User: What chemical problem does this site on the fungal Bola-like protein pose?

Expert: It offers an exposed strand edge, whose backbone needs hydrogen-bond partners, beside helices that mix greasy and charged side chains. A minibinder has to suit both. Every structure and outcome here is computed rather than measured.

User: The target is: MRLLSRRAVLLRAAPRPSLPRPSSALQPPEHLNSAEADIFATLSSGLTPTALEVQDISGGCGSMYALSVTSEKFRGLSTVKRHRLVNEVLKGRVEKWHGLQVRCYLPEGK

The starting binder, 85 residues long and our initial baseline, is: QSILELIFKELLKALQKPYKTISLTLEKGADIVRIIVDTGEMVYTFNIPKEEAEEFIKSLFSKLSPENRKKIEKSVKRVLKELKQ

The predicted pose of the binder on its target:
Amino acid sequence: MRLLSRRAVLLRAAPRPSLPRPSSALQPPEHLNSAEADIFATLSSGLTPTALEVQDISGGCGSMYALSVTSEKFRGLSTVKRHRLVNEVLKGRVEKWHGLQVRCYLPEGK
Amino acid sequence: QSILELIFKELLKALQKPYKTISLTLEKGADIVRIIVDTGEMVYTFNIPKEEAEEFIKSLFSKLSPENRKKIEKSVKRVLKELKQ
């Protein structure tokens, strides 16, 4: 007796239904290291973002980060003022880093 | 492999593309020279320790295009003067 077909690739779990829930803070992605998770939590608390990405771009040294932040708090602010707001939320941390790259968006993508 | 060499390469790449503004500022309270490049979409910030800043800035300036040198030379002269007190 030989298995004719092992089509495990044909078995797909249906996506788990997502029920609407009361508004809650963003959940950090599982892949974040502890320093990235700390930055994620700090930005989540200070900016209430609807989307947030944090990445160490210094090869794990914790000295350079790339951020993408989507927040209603950026409405009415210029690019420079948005960047300043992010830096103020990160005050005490960002001064110890060697670099930061920031993109700041409104929820509609601007 | 030095973090400052990584910063140097990334900053040179950013300055070869269109950008809106660049600023250099001595942040005395934090003992850094801060370099900010605003491209309109992304803002880059680089923090150079004060003790390494003179060599870093002089090396950067020497590798910039003539156009980029002209844009920042006043800021470079000002910051280099401030680094001496």

What does V43S+T45I do in the binder's third strand?

Expert: It is predicted to weaken binding. Ile45 gains packing against target Leu100, but Ser43 gives up valine's contact with target His83. Both keep their backbone pairing, so the cost may lie in side-chain packing or in hydrogen bonds lost elsewhere.

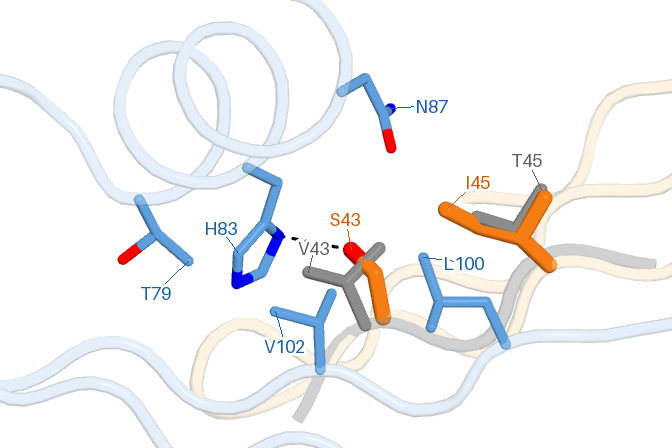
V43S and T45I near target His83, Leu100 and Val102, with old side chains gray, new ones orange and target residues blue. The close-ups each come from a single predicted structure, whose polar contacts are dashed; some don't hold up in repeat predictions, and the text doesn't count them.

User: And R34Y+E41M+F46H?

Expert: The modelled interface deteriorates. Neutral Met41 cannot keep glutamate's salt bridge to target Arg103, and His46 only grazes target Met64, where phenylalanine packed. Tyr34, like the arginine before it, makes little contact.

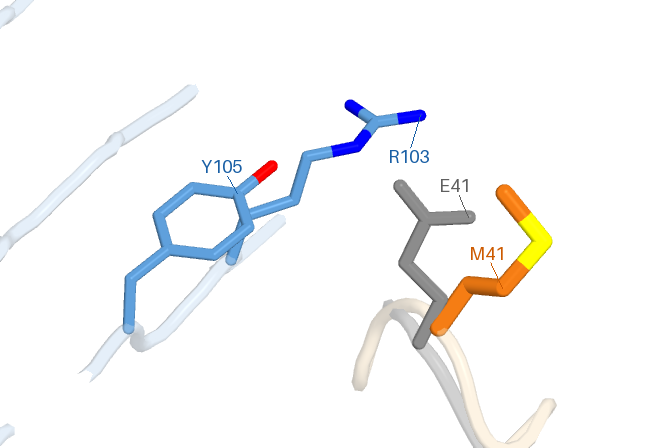
E41M beside target Arg103 and Tyr105.

User: What about E10R+G40E?

Expert: Predicted binding is about unchanged, and the baseline stays. In the first helix, Arg10 trades a hydrogen bond to target Gln101 for packing on target Ile57. In a loop, Glu40 loses glycine's backbone bond to target Thr79. Neither bond looks essential.

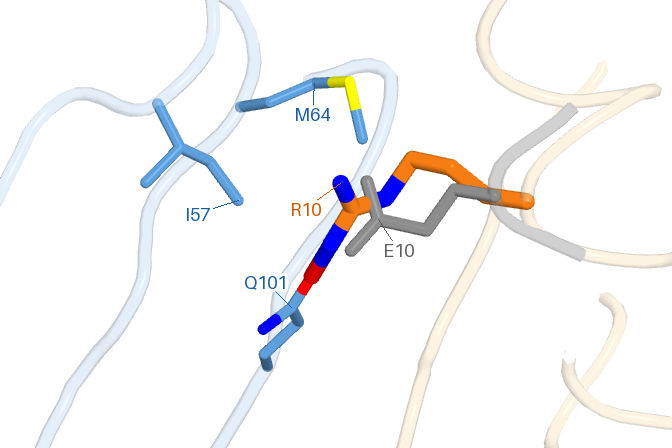
E10R with target Ile57, Met64 and Gln101.

User: How does I3E+E10N+D38E fare?

Expert: It is level by the score, so it is not adopted. Glu3 hydrogen-bonds to target His98 but leaves Met64, and Asn10 drops the bond to target Gln101. The longer Glu38 packs against target Thr79 and Val80, perhaps compensating.

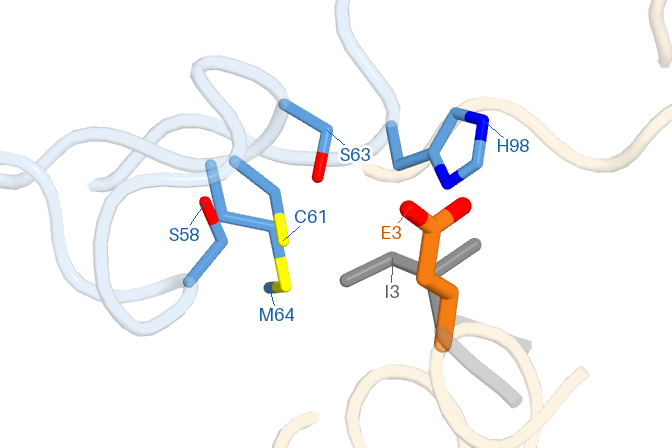
I3E near target Met64 and His98.

User: What happens with D38N+V43M?

Expert: This variant is expected to be a stronger binder and becomes the baseline. The contacts do not explain why: Asn38, in the second strand, still only brushes the target, and Met43 keeps valine's packing on target His83 and backbone pairing with Val102.

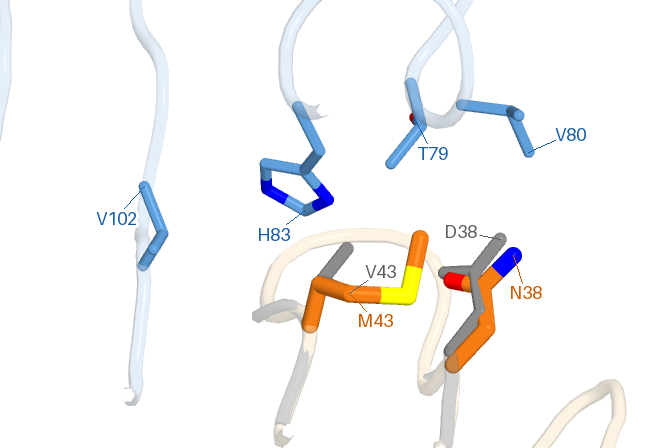
D38N and V43M with target Thr79, Val80, His83 and Val102.

User: And G40D+M43V+T45F?

Expert: The modelled interface deteriorates sharply. Asp40 loses the backbone bond to target Thr79, while Val43 retains methionine's contacts. Phe45 adds packing on target Asn87, Leu100 and Val102, yet its ring may be too bulky for the seam between the proteins.

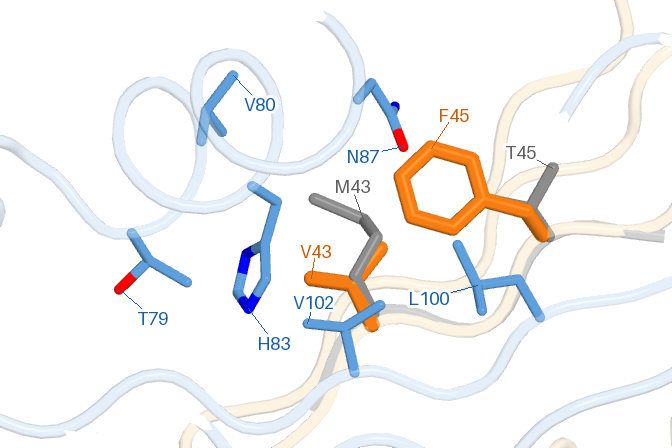
M43V and T45F near target His83, Asn87, Leu100 and Val102.

User: What comes of E41Y+M43L+N47I?

Expert: A much weaker binder is expected. Asn47 hydrogen-bonded to the backbone of target Val94 and Trp97, which isoleucine's hydrocarbon side chain cannot do. Tyr41 also forfeits a hydrogen bond to target Tyr105, while Leu43 preserves the old contacts. The lost polar anchors are plausible causes.

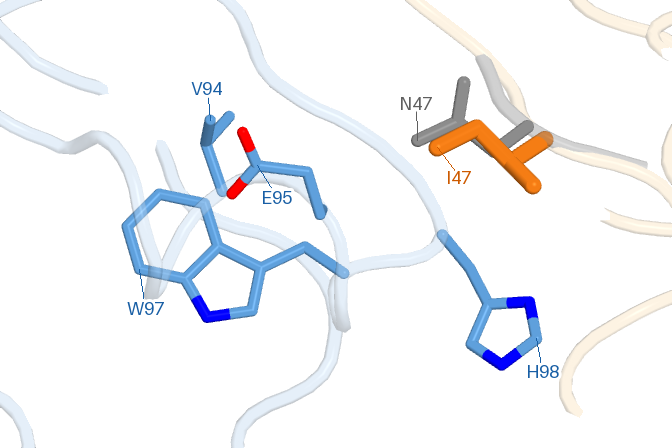
N47I beside target Val94, Glu95, Trp97 and His98.

User: How about I7D+Y44L+F46H?

Expert: It is far inferior by the score, with no reliable placement on the target. Ile7 and Phe46 both lay against target Met64, and Tyr44 against target Gln101. Putting charged and polar groups into that greasy cluster may disrupt the interface or the binder's own fold.

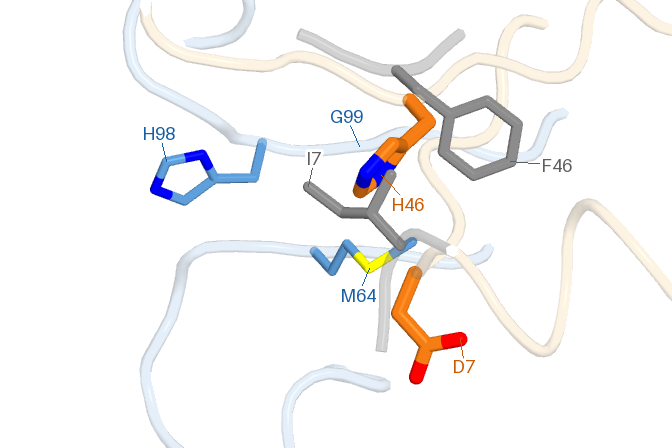
I7D and F46H, overlaid on the earlier design's pose, near target Met64, His98 and Gly99.

User: And I7L+N38A+N47D?

Expert: This is predicted to weaken binding greatly, and its docking is too uncertain to assign contacts. Leu7 stays hydrophobic, and Asn38 had little contact to lose. Asp47 is the likeliest suspect, since it lacks the amide that can donate hydrogen bonds to target backbone carbonyls.

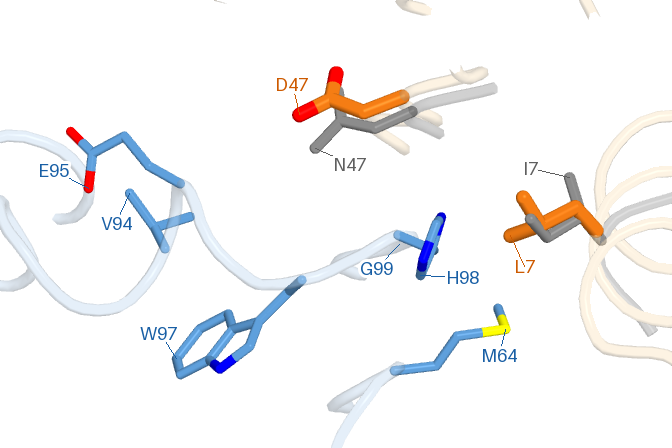
N47D and I7L near target Met64, Val94, Trp97 and His98.

User: What does E10Q+T45S+P49K do?

Expert: The modelled interface holds roughly steady, leaving the baseline in place. Gln10 still bonds to target Gln101, and Ser45 still pairs with target Leu100 through its backbone. Lys49 abandons proline's contact with target His98, apparently at little cost.

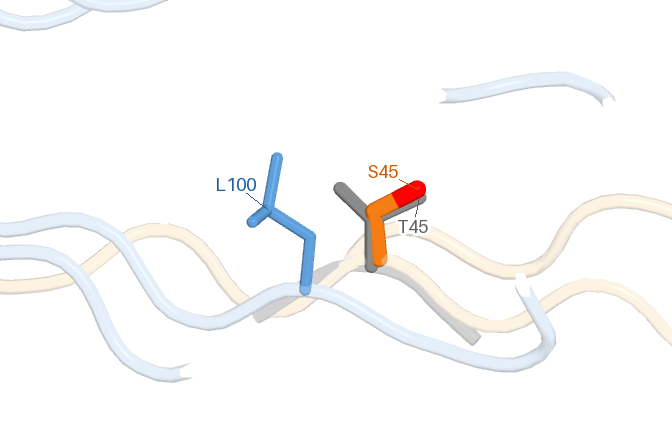
T45S beside target Leu100.

User: What about N38D+Y44Q+T45V?

Expert: It is superior by the score and becomes the baseline. Asp38 now hydrogen-bonds to target His83. Val45, shaped like threonine but nonpolar, adds packing on target Leu100, while Gln44 loosens contact with target Gln101. The binder's first helix loses some packing, but its Ala30, Ile32 and Arg34 engage target Glu95, the arginine through a salt bridge. No single swap can be credited.

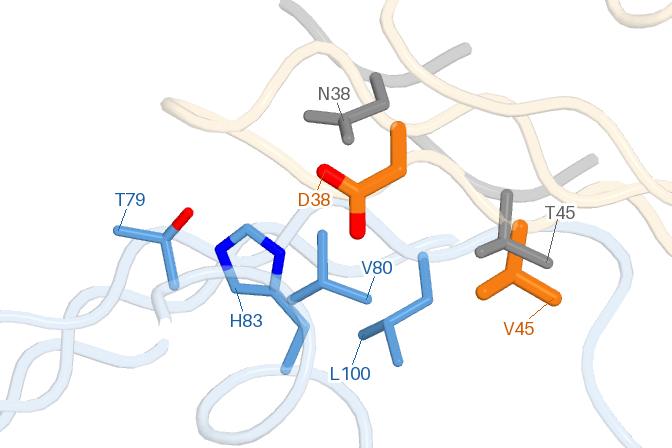
T45V and N38D with target Val80, His83 and Leu100.

User: And I7L+I22V+G40D?

Expert: The modelled interface improves, and all three swaps carry forward. Leu7 packs on target His98 as isoleucine did, Val22 in the first strand stays off the interface, and Asp40 loses the bond to target Thr79. The gain may be indirect: binder Asp38 forms a salt bridge with target Arg84, Lys20 reaches target Val80, and Leu6 regains target Met64. Leu7 and Asp40 are thus tolerated here, despite appearing in poor variants earlier.

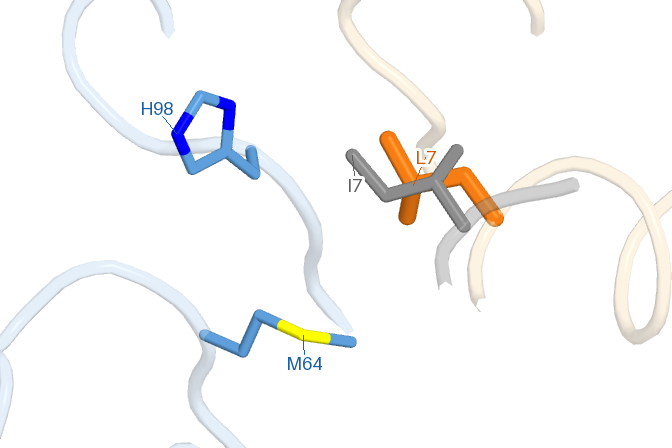
I7L with target Met64 and His98.

User: How does L7M+I36D+D38E compare?

Expert: It is expected to be a weaker binder. Met7 adds contact with target Met64, but Glu38, though still bonded to target His83, loses the salt bridge to Arg84. Asp36 also withdraws from the target helix that isoleucine brushed. Keeping a charge does not guarantee keeping its pairing.

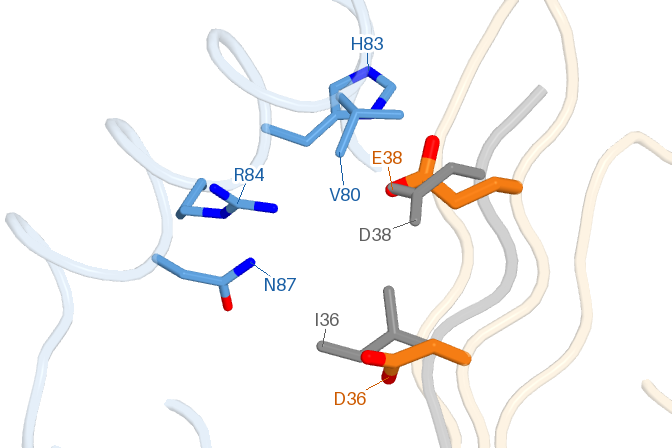
D38E and I36D near target Val80, His83, Arg84 and Asn87.

User: What happens with K20R+T39V+M43F?

Expert: It is predicted to weaken binding substantially. Arg20 leaves target Val80, and Val39 has no lasting contact. Phe43 adds target Val86 to methionine's partners, His83, Asn87 and Val102, but the binder shifts and sheds packing on target Glu95 and His98. The rigid ring may force that movement.

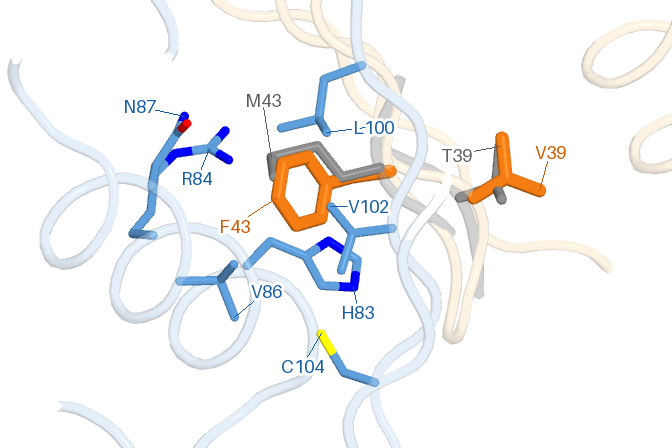
M43F and T39V near target His83, Val86, Asn87 and Val102.

User: And L7A+A30P+M42F?

Expert: Predicted binding hardly changes, so the baseline stands. Ala7 contacts target Met64 instead of His98, and Pro30 lets go of target Glu95. Phe42 keeps the loop's packing on target Arg103 and adds target Leu11, possibly offsetting the losses.

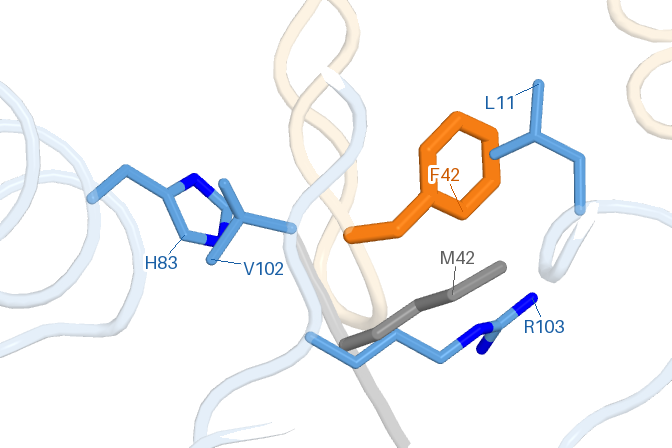
M42F with target Leu11 and Arg103, the old binder overlaid on the new pose.

User: What about I36W+E41D+M43T?

Expert: This variant is far inferior by the score. Asp41 preserves the salt bridge to target Arg103, but the short Thr43 loses side-chain packing on target Asn87 and Val102. Trp36 settles against target His83 and may crowd out binder Asp38, whose hydrogen bond there disappears.

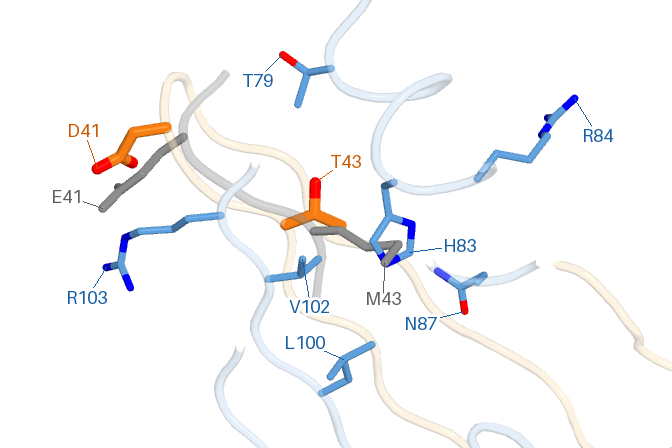
M43T and E41D near target His83, Asn87, Val102 and Arg103.

User: Which design comes out best overall?

Expert: The one carrying I7L+I22V+G40D+V43M+Y44Q+T45V. It is expected to be a much stronger binder than the start, with a confidently modelled interface.

Its sequence is: QSILELLFKELLKALQKPYKTVSLTLEKGADIVRIIVDTDEMMQVFNIPKEEAEEFIKSLFSKLSPENRKKIEKSVKRVLKELKQ

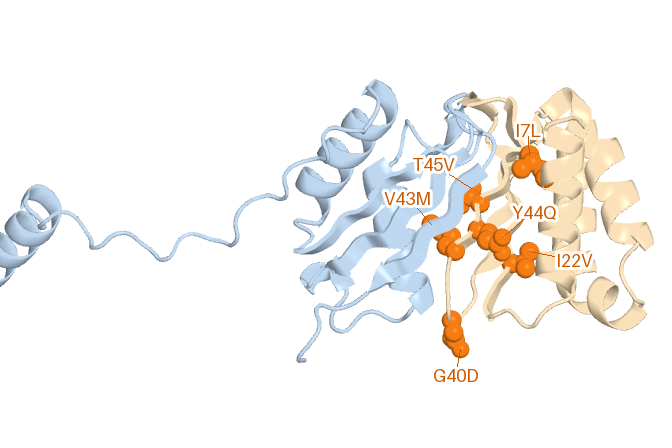
The final complex, with the target pale blue, the binder pale orange and side chains that differ from the start as orange spheres.

User: So what does this target want from a binder?

Expert: The predictions favor a strand whose positions 43, 45 and 47 pair with the backbone of target Val102, Leu100 and His98. They favor flexible, nonpolar methionine at 43, compact valine at 45, and asparagine at 47 to bond with the target's backbone around Trp97.

Around that strand, they favor complementary charges: binder Asp38 for target Arg84, Glu41 for target Arg103, and Arg34 for target Glu95. Hydrophobic residues at binder positions 3, 6 and 7 cover target Met64 and His98.

Because swaps came in groups, the cautions are inferences. The predictions argue against aromatic rings at 43 or 45, small polar residues at 43, aspartate or tryptophan at 36, histidine at 46, and replacing the amide at 47.